Researcher: The target is a type II toxin-antitoxin system RelE/ParE family toxin from a Dehalococcoidia bacterium.

Target sequence: MLAEVRWTPFADSQYQALTRRFPRARAAIDGALRTIGVAGRQLPVAPNSGGLRTVETRRLASVPHLVLIFSEDSEGVFWVEEIRLLQRPAP

Starting antibody Fv, numbered sequentially along each chain: VH: QVQLQESGPGLVAPSQSLSITCTVSGFSLSFHSVNWVRQPPGKGLEWLGMIRFFGSTLYNSALKSRLSISKDNSKSQVFLKMNSLHTDDTARYYCARQEPHGRLYWGQGTTLTVSS VL: DIVLTQSPASLSASVGETVTITCRASGNISKFLAWYQQKQGKSPQLLVYYADKLEDGVPSRFSGSGSGTQYSLKINSLQPEDFGSYYCQHFYSEPYTFGGGTKLEIK

Predicted structure:
């Protein structure tokens, strides 16, 4: 059973501006949304975050590698709250 | 630790232009969006605009014709420029990092006085 | 643009009283509203997000409520540190406007 995934207006505004600038990012972000709907509850809550979870987009050529920051409400609906560039620690 | 520090000219004459710099530390502008907000003396907060992590900008529609927000990621600086200053533009100007849940992590602000 | 109208503009109350501050939006903002406290000389601090969710570390005597165009911040059993200014801000559509503010003073 797929969980419902919604966009906060802030994240939706990011999504529209980001996909206008990087049209190929749409497929990567949509894939991450499907991951949230299928398995979002299995992803760990970041410590001291107020319930935030993250999911990376898959890597595609000419597309920034992104992370979606999301939360779950009391009705079991997931909310994408922000899109960010993936930040990795230095090797 | 995260810090944002605003700096600007303090006093400018009407009709001139303003440039305020927000210098950040403890985070990278490549990963976070930054807002500009002002507060006239004894009055409320007014949102001016935002620059997103990927460089896209948003502006308050009432001020859009006079505002420009830009950044230099390598210098950890965000810039607010405003043209055609009026005495009504006298205010404390803040930059603030955007956080989830609508939270803002604020700088201390810098005061601009527009006076002849 | 959505306009947020806060009332009252100022309020006097005693320690231990319960107060309510309101924020009316000119259009539906679907609970995408935050409440901030600003003490004199300080930057604003988040109290409530999504209209009714309390920010971590904020005392439980603060609560938010509302939907559609009508929103409220309630402060039970006022403490000395609660005096200052309060602002609502919406995140429903650009621009993300603030309300005009409510100044809460000790009686």
């Amino acid at each position: 059973m797929l969980a419902e995934v919604r966009w906060t207006p802030f994240a939706d505004s990011q999504y529209q501006a980001l996909t206008r600038r990087f049209p190929r990012a749409r497929a990567a972000i949509d894939g991450a949304l499907r991951t949230i709907g299928v398995a979002g509850r299995q992803l760990p809550v970041a410590p001291n975050s107020g319930g935030l979870r993250t999911v990376e987009t898959r890597r595609l050529a000419s597309v920034p590698h992104l992370v979606l920051i999301f939360s779950e409400d009391s009705e079991g609906v997931f909310w994408v709250e922000e899109i960010r560039l993936l930040q990795r620690p230095a090797p | 630790q995260v810090q944002l520090q605003e700096s600007g000219p303090g006093l400018v004459a009407p009709s001139q232009s303003l440039s305020i710099t927000c210098t950040v530390s403890g985070f990278s502008l490549s990963f976070h969006s930054v807002n500009w907000v002002r507060q006239p003396p004894g009055k409320g907060l007014e949102w001016l605009g935002m620059i997103r992590f990927f460089g896209s900008t948003l502006y308050n529609s009432a001020l859009k014709s006079r505002l420009s927000i830009s950044k230099d990621n390598s210098k950890s600086q965000v810039f607010l420029k405003m043209n055609s200053l009026h005495t009504d533009d006298t205010a404390r100007y803040y930059c603030a990092r955007q956080e989830p849940h609508g939270r803002l992590y604020w700088g201390q602000g810098t005061t601009l006085t527009v006076s002849s | 643009d959505i306009v947020l109208t806060q009332s009252p503009a100022s309020l006097s109350a005693s320690v231990g009283e319960t107060v309510t501050i309101t924020c009316r939006a000119s259009g539906n903002i679907s609970k995408f509203l935050a409440w901030y406290q600003q003490k004199q000389g300080k930057s604003p601090q988040l109290l409530v997000y999504y209209a009714d969710k309390l920010e971590d570390g904020v005392p439980s005597r603060f609560s938010g409520s509302g939907s559609g165009t009508q929103y409220s911040l309630k402060i039970n059993s006022l403490q000395p540190e609660d005096f200052g200014s309060y602002y609502c801000q919406h995140f429903y559509s650009e621009p993300y406007t603030f309300g005009g503010g409510t100044k809460l003073e000790i009686k």

Modeller: Every structure and binding effect here is inferred by computation, not observed.

Researcher: The first step pairs H:p.Gly55Pro in CDR-H2 with L:p.Phe32Tyr in CDR-L1. What happens?

Modeller: The pair is predicted to weaken binding greatly. In the starting design, H:Gly55 grazes target Arg21, and L:Phe32 rests against target Thr8 and Pro9. The variant has no reliable placement, so its contacts are unknown. Proline may restrict a loop that needs glycine's freedom, or the added hydroxyl may fit poorly.

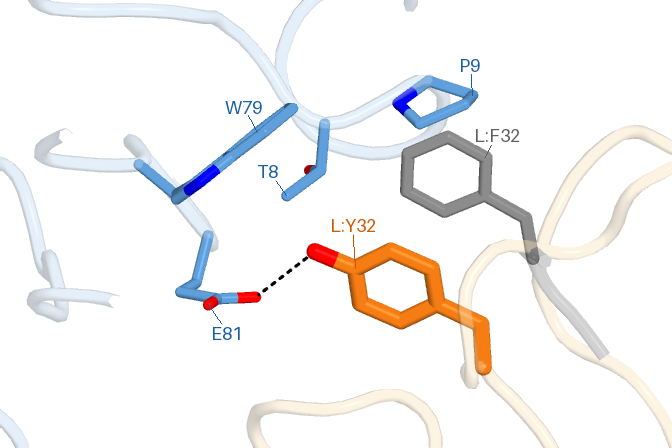
L:p.Phe32Tyr near target Thr8, Pro9, Trp79 and Glu81, with the old side chain gray, the new one orange and target residues blue. Each close-up shows one of several predicted models, with close polar atoms joined by dashes; only those that persist from model to model count as bonds in the text.

Researcher: What about H:p.Phe53Met, H:p.Leu104Asn and L:p.Phe32Trp?

Modeller: They underperform in silico, and the antibody sits differently. H:Phe53 lies against target Leu66, Ile83, Arg84 and Leu85, whereas methionine meets Ile69 and Glu82. L:Trp32 keeps the old contacts and adds target Trp79, while H:104 makes no lasting contact either way. With the whole pose shifted, no single mutation can be blamed.

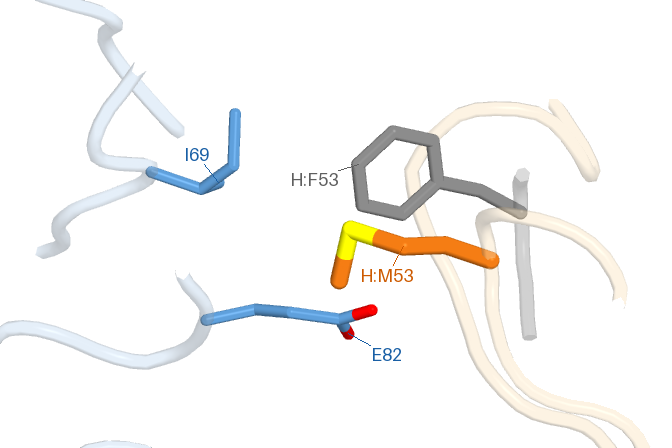
H:p.Phe53Met near target Ile69 and Glu82, with the old binder overlaid on the new pose.

Researcher: And H:p.Ser30Pro, H:p.Arg52Gly and L:p.Phe32Leu?

Modeller: That variant is far less likely to bind, by the model, and finds no dependable pose. H:Ser30 only brushes target Leu85, but glycine gives up the hydrogen bond from H:Arg52 to target Ser13, and leucine removes the flat ring beside Thr8 and Pro9. Either loss could matter, as could a stiffer CDR-H1.

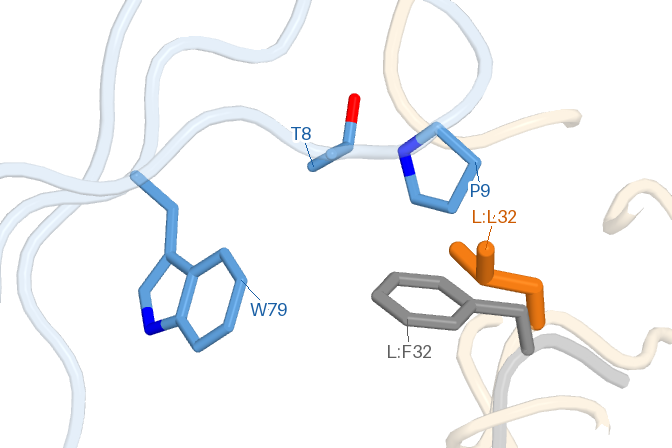
L:p.Phe32Leu near target Thr8, Pro9 and Trp79, with the variant overlaid on the earlier pose.

Researcher: How do H:p.Met50Lys, H:p.Phe54Trp and L:p.Tyr92Phe fare?

Modeller: They are predicted to bind much worse, with no trustworthy arrangement. All replace residues facing a target helix: H:Met50 meets Phe10, H:Phe54 meets Ala17 and Leu18, and L:Tyr92 meets Pro9. Burying lysine's charge in a greasy patch is one plausible cost, and tryptophan's bulk is another.

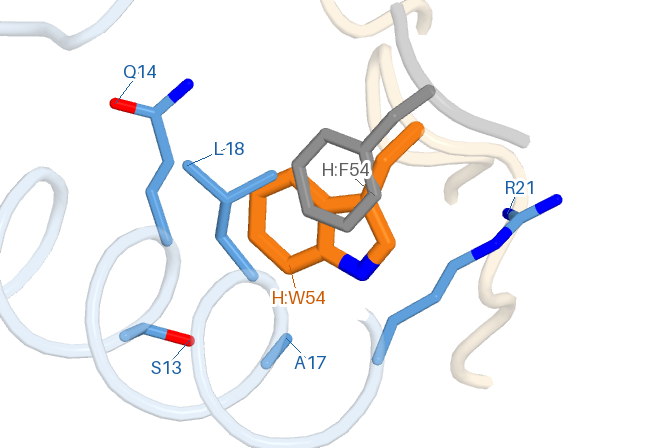
H:p.Phe54Trp near target Ala17, Leu18 and Arg21, with the variant overlaid on the earlier pose.

Researcher: Suppose L:p.Phe32Leu comes with L:p.Phe91Asn in CDR-L3?

Modeller: This is predicted to impair binding severely, and the complex is again unresolved. L:Phe32 covers target Thr8 and Pro9, while L:Phe91 lightly touches Pro9 and Phe10. Losing both rings may strip support from the light-chain surface that receives the start of that helix.

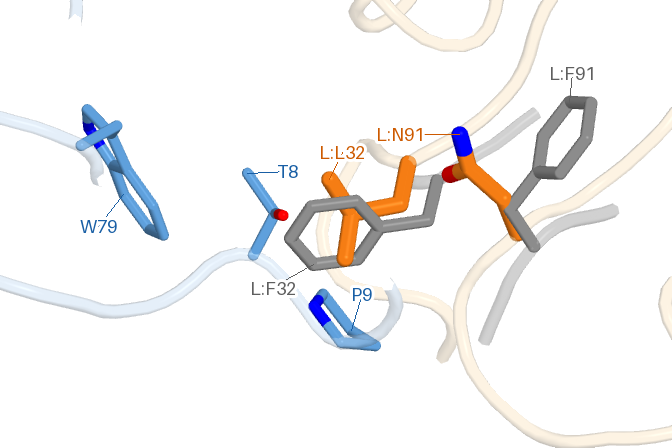
L:p.Phe32Leu and L:p.Phe91Asn near target Thr8, Pro9 and Trp79.

Researcher: What comes of H:p.Ser30Asp, H:p.His101Arg and L:p.Ser93Gly?

Modeller: They outperform the starting design in silico and become the current lead. In CDR-H3, H:His101 lies against target Leu52 and hydrogen-bonds to Glu81. Arginine keeps Leu52, forms a salt bridge with Glu81 and reaches the backbone of Gly50, so its length and charge seem well suited. H:Asp30 and L:Gly93 only skim the target, though they may contribute. Meanwhile L:Tyr50 loses Glu81, and L:Phe32 trades Pro9 for it.

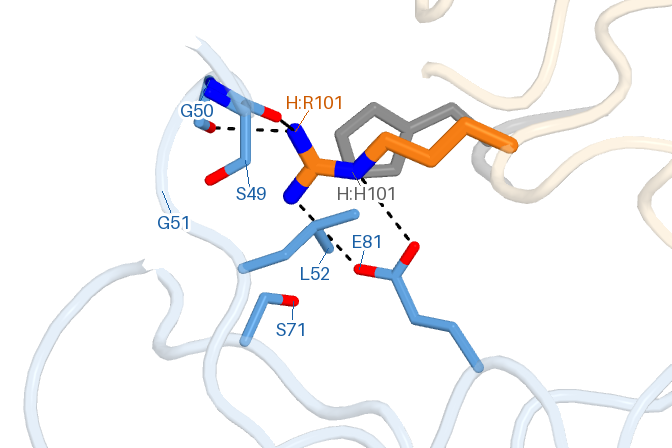
H:p.His101Arg near target Gly50, Leu52 and Glu81.

Researcher: Next are H:p.Phe54Tyr, L:p.Phe32Thr and the framework mutation L:p.Tyr49Phe.

Modeller: Predicted binding is much weaker, and no credible pose emerges. L:Tyr49 merely grazes target Asn48, so the other sites are likelier culprits. Tyrosine brings a hydroxyl to the nonpolar contact with target Ala17 and Leu18, and threonine is probably too short to span Thr8 and Glu81 as L:Phe32 does.

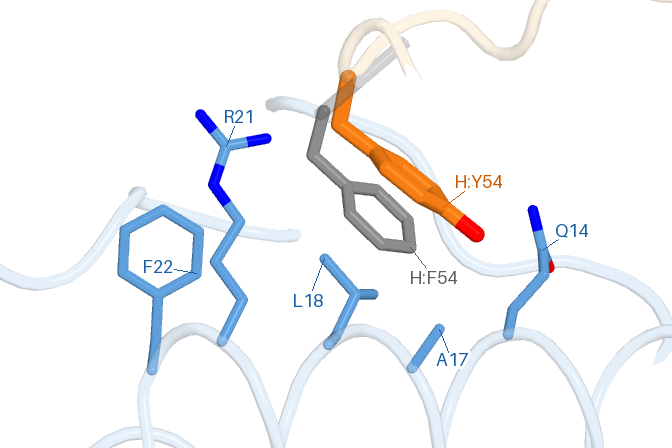
H:p.Phe54Tyr near target Gln14, Ala17, Leu18 and Arg21.

Researcher: What about H:p.Gln98Tyr with H:p.Arg101Gln, both in CDR-H3?

Modeller: The pair is predicted to strengthen binding and is carried forward. H:Tyr98 keeps glutamine's contact with target Phe10 and extends to Glu82. H:Gln101 stays against Leu52 and Glu81 but loses the salt bridge and the bond to Gly50. L:Phe32 leaves Glu81 and gains Pro9 and Trp79. Better ring packing may outweigh the lost polar bonds, though the mutations are not tested apart.

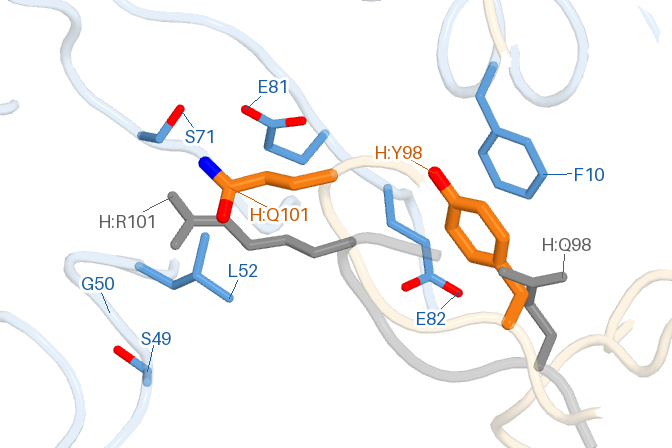
H:p.Arg101Gln and H:p.Gln98Tyr near target Phe10, Leu52, Glu81 and Glu82.

Researcher: Then H:p.Arg52Phe with H:p.Gln101Arg?

Modeller: Predicted binding is essentially unchanged, so the current lead stays. H:Arg52 hydrogen-bonds to target Ser13 and leans on Gln14, whereas phenylalanine lies along Phe10, Ser13, Gln14 and Ala17. H:Arg101 keeps Leu52 and bonds to the backbone of Ser49 and Gly50, but leaves Glu81. These gains and losses may cancel.

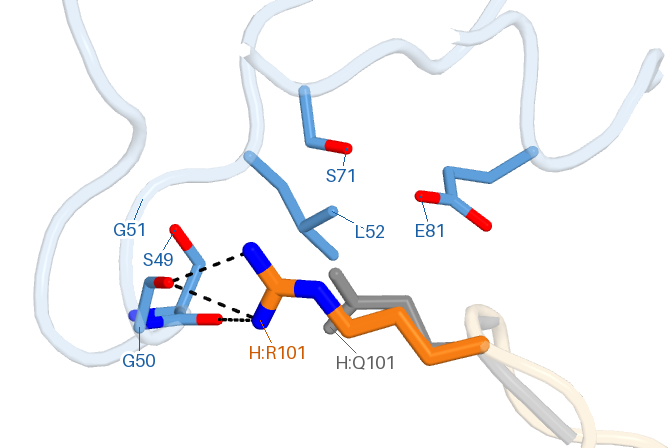
H:p.Gln101Arg near target Ser49, Gly50, Leu52 and Glu81.

Researcher: And H:p.Arg52Phe with L:p.Ser30Gly?

Modeller: This variant is more likely to bind, by the model, and becomes the current lead. The ring again exchanges the Ser13 hydrogen bond for broad coverage of the target helix. H:Phe54 gains target Gln14, H:Pro100 gains Glu82, and H:Glu99 forms a salt bridge with Arg84. L:30 has no persistent contact before or after, but glycine could affect loop shape, so the ring cannot take sole credit.

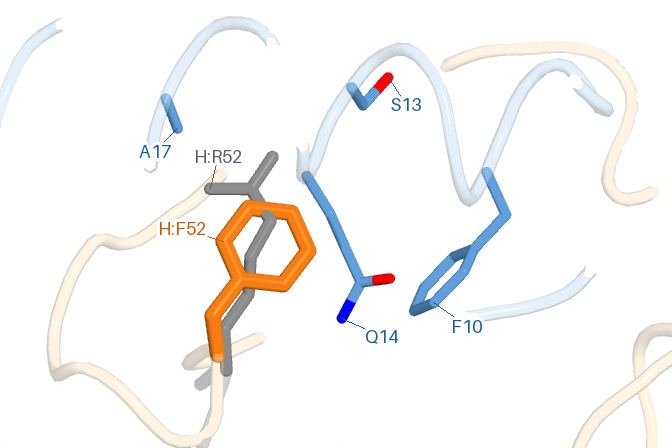
H:p.Arg52Phe near target Phe10, Ser13, Gln14 and Ala17.

Researcher: How about L:p.Phe32Ala with L:p.Tyr50Leu in CDR-L2?

Modeller: They underperform badly in silico. Alanine loses the ring's contacts with target Thr8, Pro9 and Trp79, and leucine cannot make tyrosine's hydrogen bond to Glu81. H:Gln101 also loses its bond to Glu81. L:Glu94 gains one to Ser13, which apparently cannot compensate for vacating this patch.

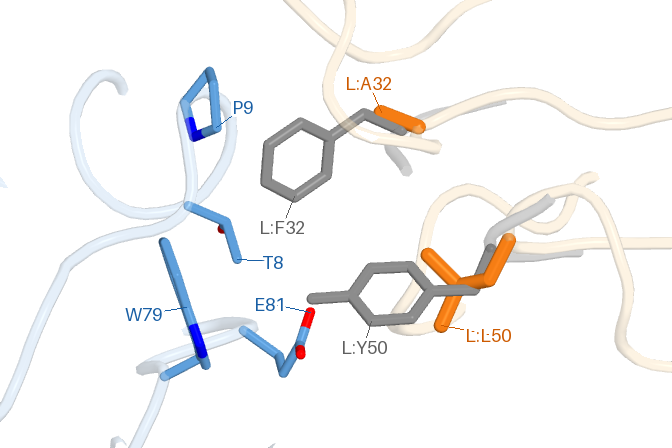
L:p.Phe32Ala and L:p.Tyr50Leu near target Thr8, Pro9, Trp79 and Glu81.

Researcher: What does H:p.Phe53Gly do alongside H:p.Gln101Arg?

Modeller: The pair is predicted to improve binding, and both are kept. Glycine gives up the ring's packing against target Leu66, Arg84 and Leu85, retaining only a slight touch on Leu85. H:Pro100 loses Ile69 and Glu82, but H:Phe31 gains a backbone hydrogen bond to Arg84. H:Arg101 exchanges Glu81 for Leu52 and bonds to the backbone of Ser49 and Gly50. Removing the ring may let the loops settle differently, though arginine's share is unknown.

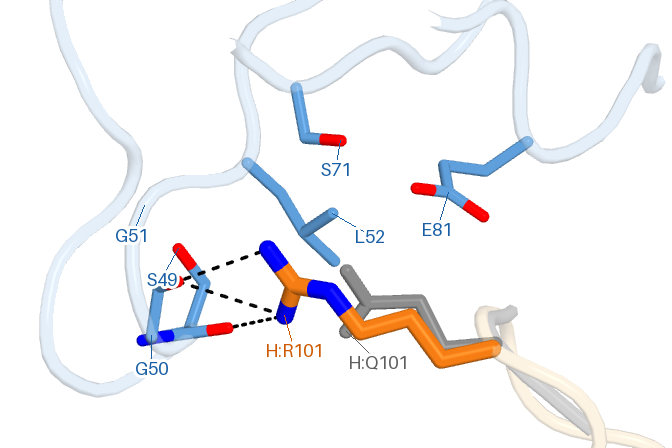
H:p.Gln101Arg near target Ser49, Gly50, Leu52 and Glu81.

Researcher: Now take H:p.Asp30Glu, H:p.Phe54Tyr and L:p.Phe91Trp.

Modeller: Together they are predicted to bind far worse. H:Tyr54 keeps target Ala17, Leu18 and the backbone bond to Arg21, and now hydrogen-bonds to the backbone of Gln14. H:Glu30 brushes Gln87 as well as Leu85, and L:Trp91 stays at the edge of Pro9 and Phe10. The contacts do not explain the drop.

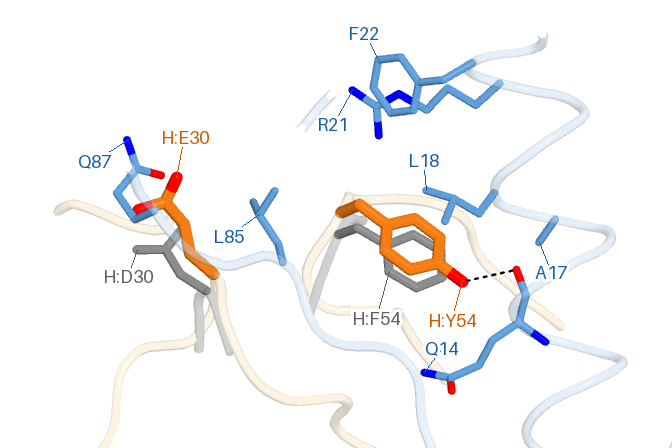
H:p.Phe54Tyr and H:p.Asp30Glu near target Gln14, Ala17, Leu18, Leu85 and Gln87.

Researcher: What about H:p.Phe31Tyr and H:p.Ser56Lys?

Modeller: They perform on a par with the current lead in silico and are not kept. H:Tyr31 still meets target Leu86, and rests against Arg84 in place of the backbone bond. H:Lys56 lies against Ala17, which serine only skims. Both sites may have some latitude, or the effects may offset.

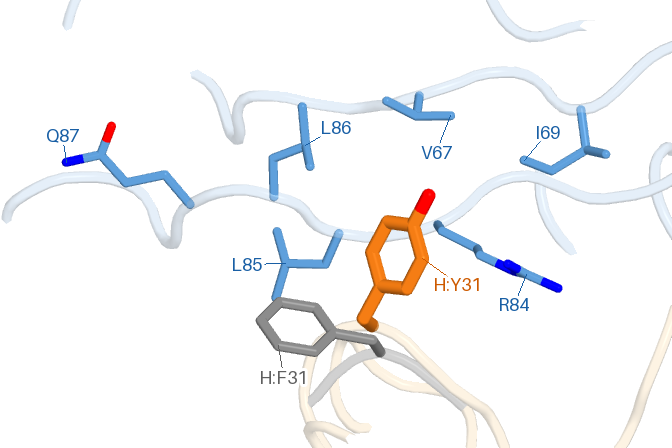
H:p.Phe31Tyr near target Arg84, Leu85 and Leu86.

Researcher: And H:p.Pro100Ile with L:p.Phe91Tyr?

Modeller: That step is predicted to weaken binding sharply. Isoleucine keeps proline's contact with target Leu52 and adds Ile69, while L:Tyr91 grazes Phe10 but no longer Pro9. The backbone bond to Arg84 passes from H:Phe31 to H:Glu99. Such modest shifts explain little; proline may brace CDR-H3, or the hydroxyl may be poorly accommodated.

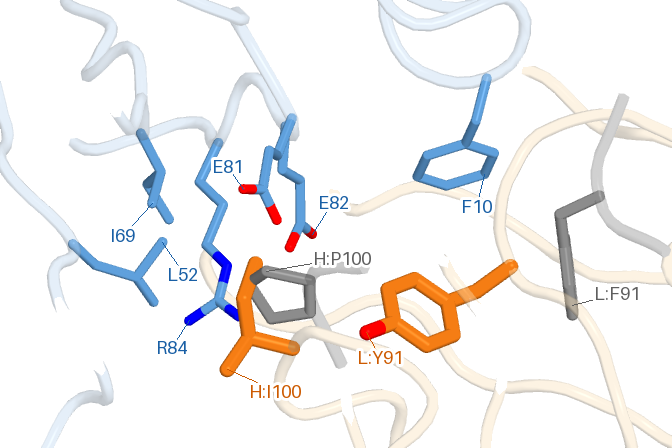
H:p.Pro100Ile and L:p.Phe91Tyr near target Phe10, Leu52 and Ile69.

Researcher: How do H:p.Ser33Ala, H:p.Ser56Asn and H:p.Glu99Ile compare?

Modeller: By the model, they make binding much less likely. Alanine loses serine's light contacts with target Phe10, Gln14 and Glu82, and isoleucine loses glutamate's with Glu82. H:Asn56 skims Ala17 and Arg21 as serine does. L:Phe91 closes on Phe10, but H:Phe54 loses Ala17. The replaced polar residues might support the loops more than their faint contacts suggest.

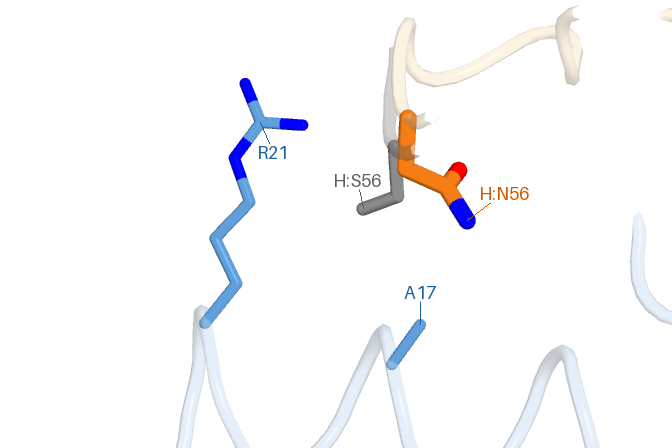
H:p.Ser56Asn near target Ala17 and Arg21.

Researcher: Which design is best overall?

Modeller: The one from step 12, which has a confidently modelled interface and is predicted to bind far better than the start. It carries H:p.Ser30Asp, H:p.Arg52Phe, H:p.Phe53Gly, H:p.Gln98Tyr, H:p.His101Arg, L:p.Ser30Gly and L:p.Ser93Gly.

Its sequence: VH: QVQLQESGPGLVAPSQSLSITCTVSGFSLDFHSVNWVRQPPGKGLEWLGMIFGFGSTLYNSALKSRLSISKDNSKSQVFLKMNSLHTDDTARYYCARYEPRGRLYWGQGTTLTVSS VL: DIVLTQSPASLSASVGETVTITCRASGNIGKFLAWYQQKQGKSPQLLVYYADKLEDGVPSRFSGSGSGTQYSLKINSLQPEDFGSYYCQHFYGEPYTFGGGTKLEIK

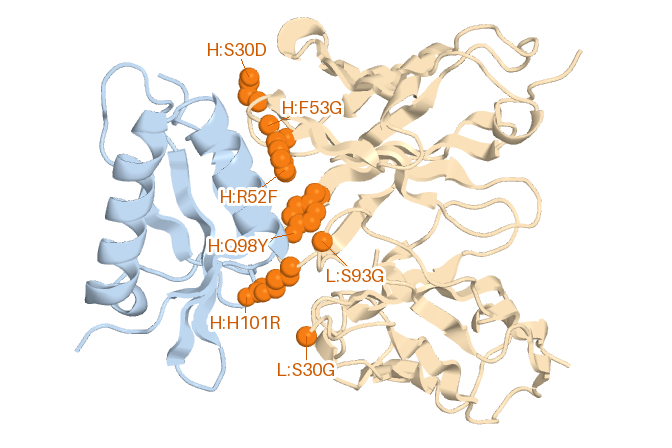
The whole final complex, with the target pale blue, the binder pale orange and side chains that differ from the start as orange spheres.

Researcher: So what does this target want from a binder?

Modeller: The predictions favor aromatic and nonpolar cover along its helix. H:Met50, H:Phe52, H:Tyr98 and L:Tyr96 surround target Phe10, while H:Phe52 and H:Phe54 cover Gln14 and Ala17, the latter also reaching Leu18. L:Phe32 and L:Tyr92 meet Pro9, with L:Phe32 extending to Thr8 and Trp79.

Beyond the helix, they favor H:Pro100 against target Leu52, a long hydrogen-bond donor at H:101 for the Ser49 and Gly50 backbone or for Glu81, and L:Tyr50 beside Glu81. H:Phe31 holds Arg84 and Leu86, while H:53 needs no ring in this setting.

They discourage replacing L:Phe32, H:Phe54 or L:Phe91, even with other aromatics, and putting charge at H:50. Every such variant fares worse, although always alongside other mutations. Added contacts alone are no guarantee of better predicted binding.